Side-chain changes in a minibinder against 3-hydroxylacyl-ACP dehydratase

The target was 3-hydroxylacyl-ACP dehydratase from Gammaproteobacteria, a type of enzyme involved in fatty acid synthesis. The site spanned part of a helix, neighboring strands and several loops. The binder was a helical protein of 84 residues. All structures and outcomes were computed rather than measured, so every statement about binding is a prediction drawn from a modelled interface.

Target sequence: MLIGRVEIERLIPHSGSMCLLDSVLQWDDDSITCSTASHRREDNPFYTNEELDSVALVEYGAQAAAVHAGLIQQGMGEGGTAYIGAVKNLQIHEATVDTAIDSLKIEARCILNNIDGAIYQIDCGATDRTIITARVVLVLAD

Starting binder sequence: SSNLSKEDFQRFLELFILALARGPEKQIERVARMIDKNFGEYSSEEILEGLERQLREMQRRFGWADEEEIERILRRAEEVLSRR

The target's helix presented nonpolar Val55, Ala56 and Val58 beside acidic Glu59. Its strands contributed the stretch from Ala82 to Lys88, along with Val137 and Val139. Its loops supplied His14, Met18, Pro45, Phe46 and the acidic pair Glu51 and Asp53. Each round changed the binder and compared the variant with the running best, which at first was the starting design.

Round 1. Arg30→Lys and Glu57→Gln were made together, and the modelled interface deteriorated. On the binder's second helix, Arg30 had formed salt bridges with target Glu51 and Asp53 and rested against Thr96. Lysine kept the bridges but no longer reached Thr96. On the third helix, Gln57 still touched target Tyr83 but lacked the hydrogen bond that glutamate had made to it. Binder Arg33 also lost its salt bridge to target Glu51. New contacts with target Tyr83 and Leu90 evidently did not make up for these losses, which could not be assigned to either change alone.

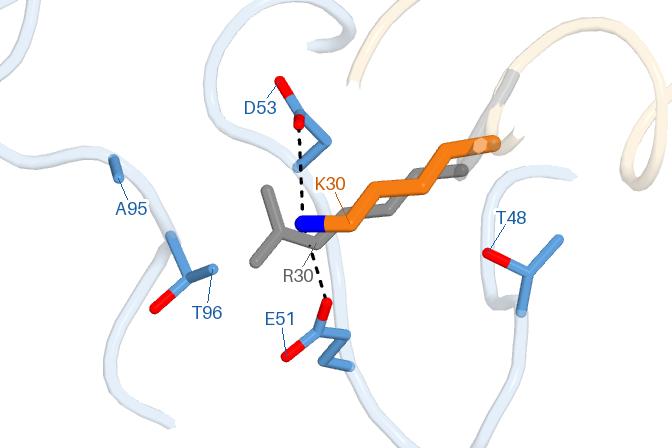
Arg30→Lys is shown near target Glu51, Asp53 and Thr96, with the old side chain in gray, the new one in orange and target residues in blue. Here and below, any dashes link polar atoms that lie close in one sampled model; the discussion ignores those that don't recur across predictions.

Round 2. Leu4→Ile left the modelled interface essentially unchanged. Leucine, in the loop at the binder's N-terminus, had only grazed target Ser17, Met18 and Pro45, whereas isoleucine settled against Pro45. Exchanging similar nonpolar side chains at the rim probably altered little buried surface. Leucine was retained.

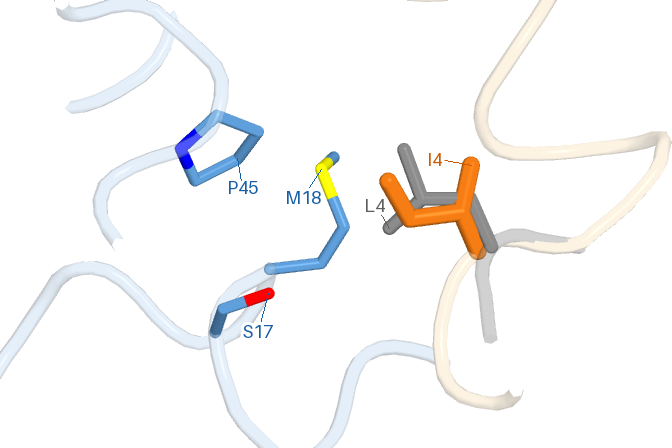
Leu4→Ile is shown with target Ser17, Met18 and Pro45.

Round 3. Leu15→Asp was strongly disfavored by the calculation. Leu15, on the first helix, had nestled against target Phe46, Val55 and Ala56. The variant could not be placed reliably on the target, so its contacts were unknown. A likely explanation was that this nonpolar patch offered nothing to compensate a carboxylate for the water it would shed on burial.

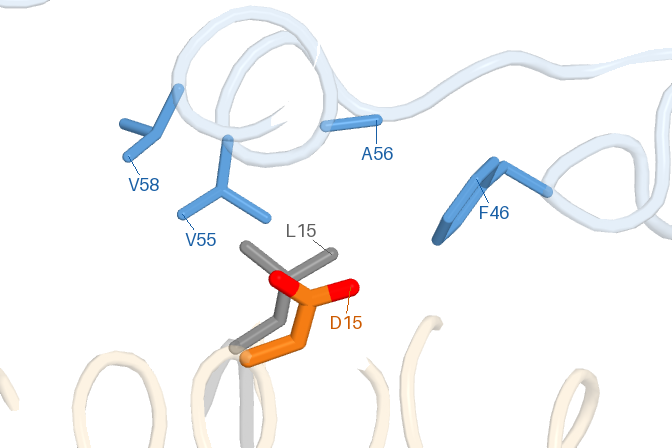
Leu15→Asp, laid onto the earlier design's pose, is shown with target Phe46, Val55, Ala56 and Val58.

Round 4. With Arg33→Lys, the modelled interface held about level. Arg33, on the second helix, had touched target Thr48 and Asn49 and formed a salt bridge with Glu51. Lysine kept only the Thr48 contact, and binder Arg30 drew away from target Thr96. The lost bridge seemed dispensable, perhaps because Arg30 was also paired with Glu51. The change was not adopted.

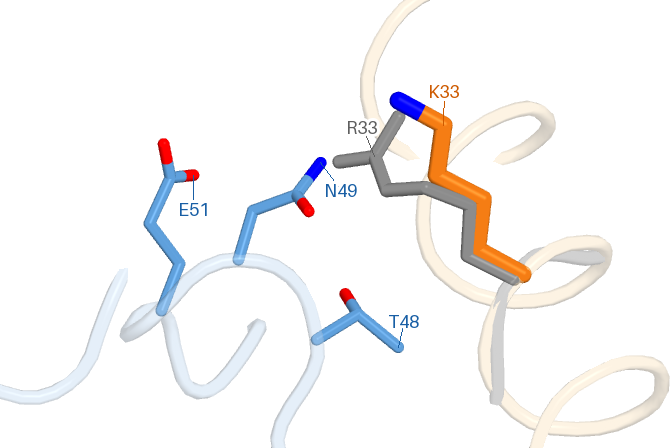
Arg33→Lys is shown with target Thr48, Asn49 and Glu51.

Round 5. Asp8→Ser was neither favored nor disfavored. This first-helix position stayed against target Met18 but gave up its hydrogen bond to target His14. Elsewhere, binder Arg11 lost its own bond to His14 and binder Arg61 its bond to the target's Leu140 backbone, while binder Lys37 gained contact with target Thr48. The bonds to His14 apparently contributed little, as can happen when water competes for the same groups. Aspartate stayed.

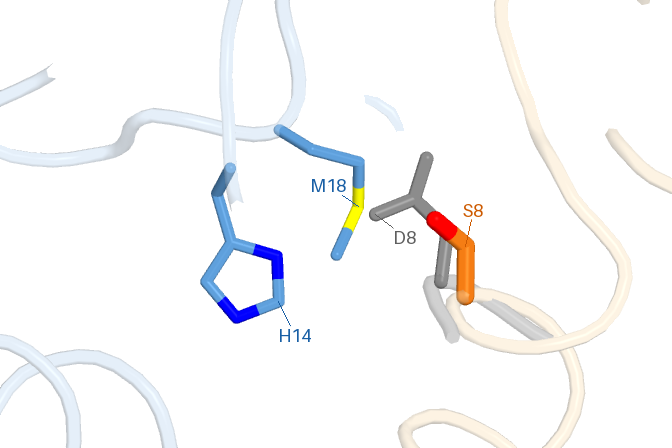
Asp8→Ser is shown with target His14 and Met18.

Round 6. After Gln27→Asn, the modelled interface deteriorated sharply. Gln27, on the second helix, had hydrogen-bonded to target Asp53 and lain against both Asp53 and Val55. Asparagine carries the same amide on a shorter stem, yet the calculation found no dependable binding arrangement for the variant. The original contacts did not explain so large an effect.

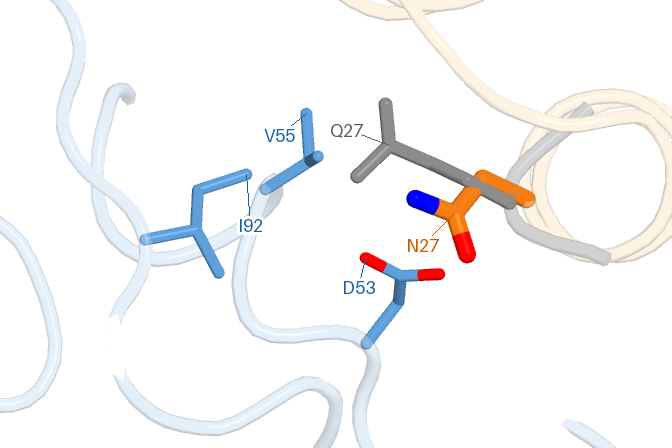
Gln27→Asn is shown with target Asp53, Val55 and Ile92.

Round 7. Phe62→Trp made no appreciable difference to the calculation. Both rings, projecting from the third helix, covered target Gly85, Val137 and Val139. Because glycine has no side chain, this strand surface plausibly had room for either aromatic group. The larger ring gained no new partner, and hydrogen bonds from binder Glu14 and Arg61 to the target backbone disappeared. Phenylalanine remained in the running best.

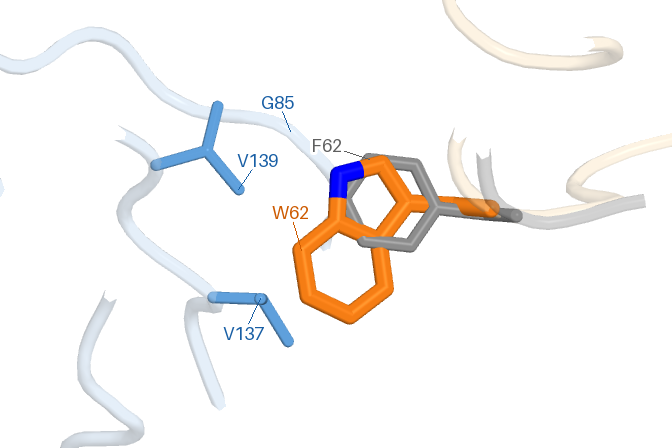
Phe62→Trp is shown with target Gly85, Val137 and Val139.

Round 8. The calculation strongly disfavored Arg30→His. Histidine touched target Thr48, Glu51 and Asp53 and hydrogen-bonded to Thr48 and the Asp53 backbone, but arginine's salt bridges to the acidic pair were gone. Binder Arg33 also lost its bridge to Glu51, and binder Leu15 and Leu18 lost contact with target Ala56 and Val58, respectively. A shorter, mostly neutral side chain appeared to be a poor match for this acidic loop, even with new hydrogen bonds.

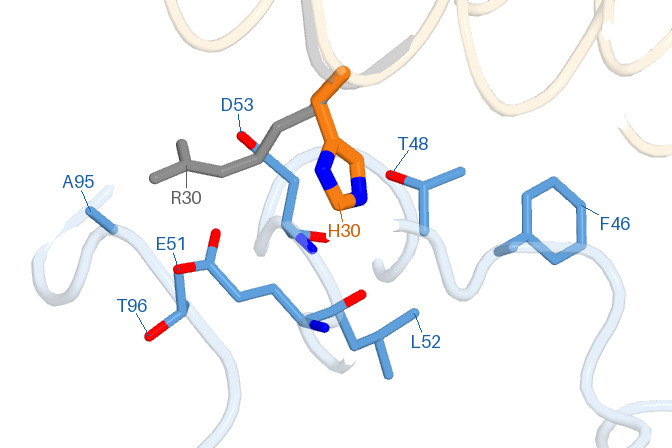
Arg30→His is shown with target residues including Thr48, Glu51, Asp53 and Thr96.

Round 9. Glu14→Gln improved the modelled interface. On the first helix, Glu14 had lain against target Ile84 and hydrogen-bonded to its backbone, but had also held a negative charge close to target Glu59. Glutamine kept the side-on contact with Ile84 and removed that charge. The backbone bond was lost, as was the one from binder Arg61 to target Leu140, so relief of repulsion was the likeliest source of the gain. This variant became the running best.

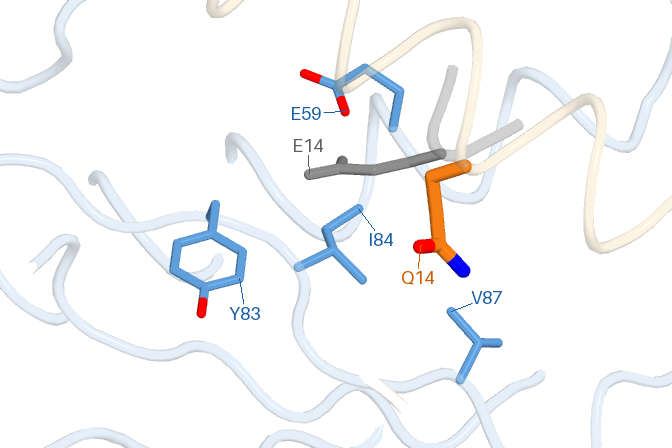
Glu14→Gln is shown with target Glu59, Tyr83, Ile84 and Val87.

Round 10. Combining Leu18→Ala with Phe62→Ser caused a large deterioration in the modelled interface. Leu18, on the first helix, had contacted target Val55, Val58 and Val87, while alanine made no lasting contact. Phe62 had covered target Gly85, Ala86, Val137 and Val139, while serine merely brushed Gly85. Binder Met58 gained contact with Gly85, and binder Gln14 and Arg61 formed hydrogen bonds to the target backbone. These apparently could not replace the lost nonpolar surface, although the share of each change was unresolved.

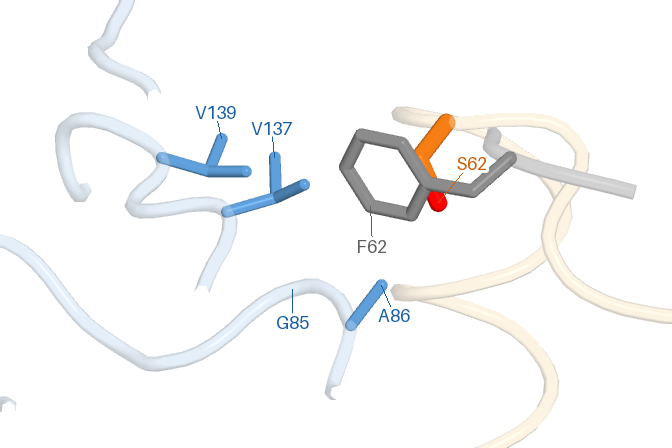
Phe62→Ser is shown with target Gly85, Ala86, Val137 and Val139.

Round 11. Gln27→Arg left the modelled interface about where it had been. Arginine replaced the hydrogen bond to target Asp53 with a salt bridge, maintained contact with Val55 and extended to Ile92. These additions brought no clear benefit, possibly because binder Arg30 already supplied a positive partner for Asp53. Glutamine was kept.

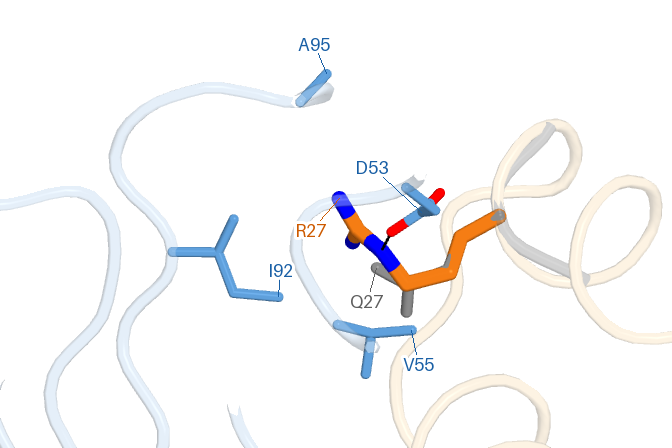
Gln27→Arg is shown with target Asp53, Val55, Ile92 and Ala95.

Round 12. Gln14→Ile together with Leu55→Val was favored by the calculation. Like glutamine, Ile14 lay against target Ile84, but it offered a wholly nonpolar side chain. Binder position 55, on the third helix, had no persistent target contact before or after. Along the first helix, Arg11 gained contact with target Ile84, Leu15 with Val58 and Leu18 with Leu90. The helix may have seated more closely, although an indirect effect of binder Val55 could not be excluded. Both changes were carried into the running best.

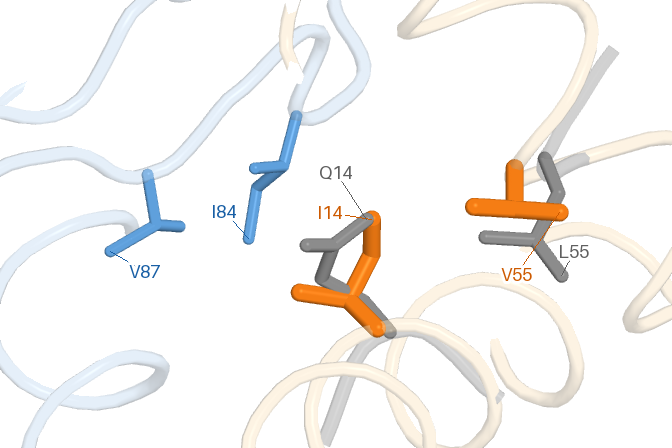
Gln14→Ile and Leu55→Val are shown with target Ile84 and Val87.

Round 13. Gln27→Arg, now paired with Ala77→Gly, produced no clear shift in the modelled interface. Arg27 again formed a salt bridge with target Asp53 and reached Ile92. Position 77, on the fourth helix, did not steadily touch the target as either residue. Binder Arg33 recovered its bridge to target Glu51, while binder Leu15 lost target Val58 and binder Arg30 lost target Thr96. Gains and losses may have cancelled, and neither change was taken forward.

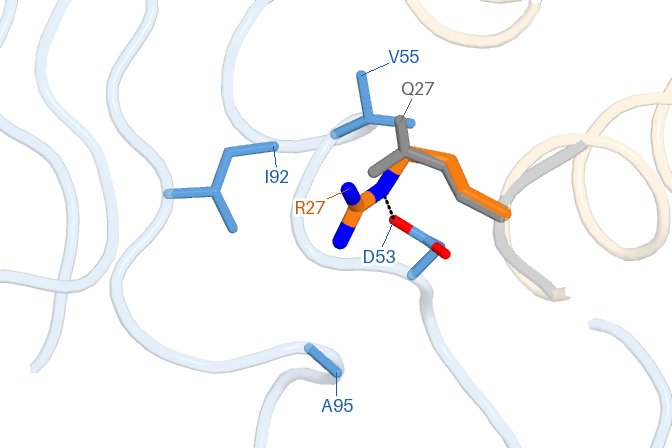
Gln27→Arg is shown with target Asp53, Val55, Ile92 and Ala95.

Round 14. The calculation was indifferent to Ile14→Val. Valine preserved the contact with target Ile84, and no other contacts changed. Both side chains are branched and nonpolar, and neither places a charge near target Glu59, which suggested that isoleucine's extra carbon mattered little. Isoleucine stayed in place.

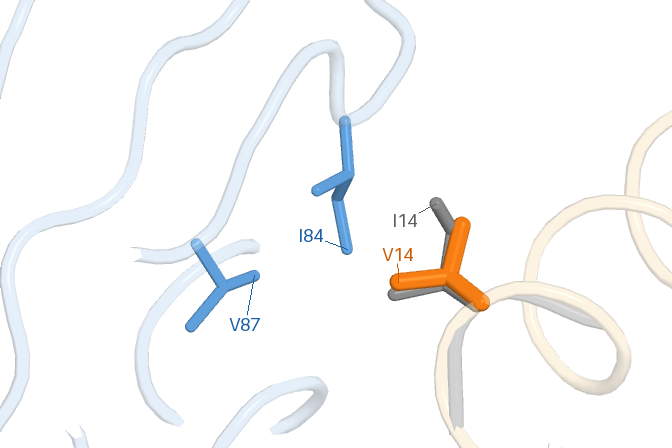
Ile14→Val is shown with target Ile84 and Val87.

Round 15. Gln10→Trp and Leu18→Phe, both on the first helix, were jointly disfavored. Gln10 had touched target Tyr83, but tryptophan found no regular partner. Leu18 had fitted among target Val55, Val58, Val87 and Leu90, of which phenylalanine retained only Val87. Binder Arg11 and Leu15 lost contact with target Ile84 and Ala56, respectively, and binder Trp64 lost a hydrogen bond to the Val87 backbone. A rigid, flat ring may have suited this hollow less well than leucine did, but the tryptophan could also have been responsible.

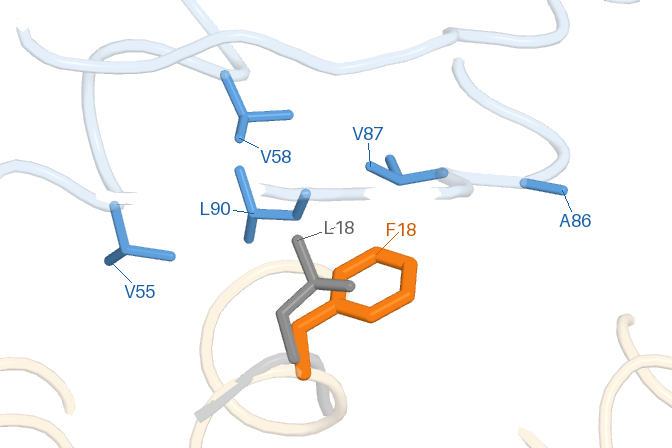
Leu18→Phe is shown with target Val55, Val58, Ala86, Val87 and Leu90.

Round 16. Under Gln27→Ser, the modelled interface remained comparable to the running best. Serine kept a hydrogen bond to target Asp53 but gave up the broader contact with Asp53 and Val55, while binder Arg22 gained contact with target Leu90 and Ile92. Since small serine and long arginine were both tolerated here, length alone could not account for the asparagine result. The change was not retained.

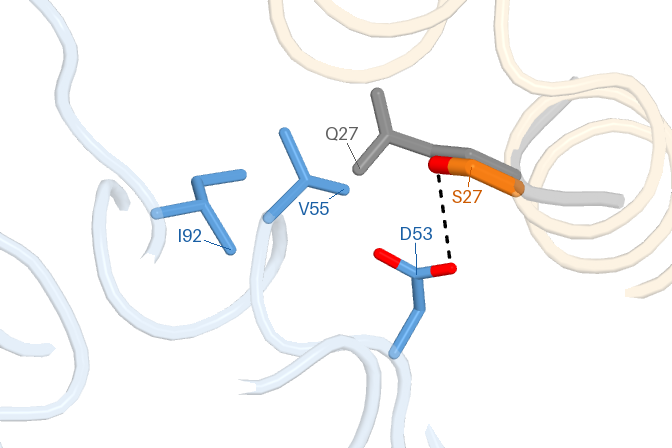
Gln27→Ser is shown with target Asp53, Val55 and Ile92.

The best design overall came from round 12 and differed from the start by Glu14→Ile and Leu55→Val. Its modelled interface was greatly improved over the starting one and was predicted with confidence.

Final binder sequence: SSNLSKEDFQRFLILFILALARGPEKQIERVARMIDKNFGEYSSEEILEGLERQVREMQRRFGWADEEEIERILRRAEEVLSRR

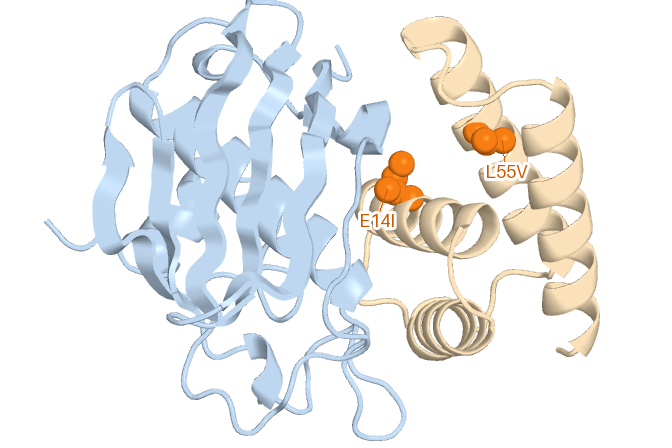
The final complex is shown with the target in pale blue, the binder in pale orange and the side chains that differ from the start as orange spheres.

For this target, the predictions favored a nonpolar center bordered by matching charges. Binder Leu15 and Leu18 covered target Phe46, Val55, Ala56, Val58, Val87 and Leu90, and an aromatic ring at binder position 62, either phenylalanine or tryptophan, covered the strands around target Gly85. Binder position 14 was best left uncharged, with isoleucine or valine against target Ile84 in the most favored designs. Binder Arg30 suited target Glu51 and Asp53, while position 27 accepted glutamine, arginine or serine, each interacting with Asp53. Binder Arg11 paired with target Glu59, and Phe12, Met34, Lys37 and Asn38 engaged the loop around target Pro45 and Phe46, but these binder positions were never varied. The substitutions tried at positions 4, 8 and 33 mattered little.

The predictions argued against an acidic side chain at binder position 14 or 15, asparagine at 27 and histidine at 30. They also disfavored shrinking positions 18 and 62 together and, on the evidence of paired changes only, phenylalanine at 18 and lysine at 30. Added hydrogen bonds or salt bridges did not reliably help, and the calculation favored preserving the nonpolar fit while keeping negative charge away from target Glu59.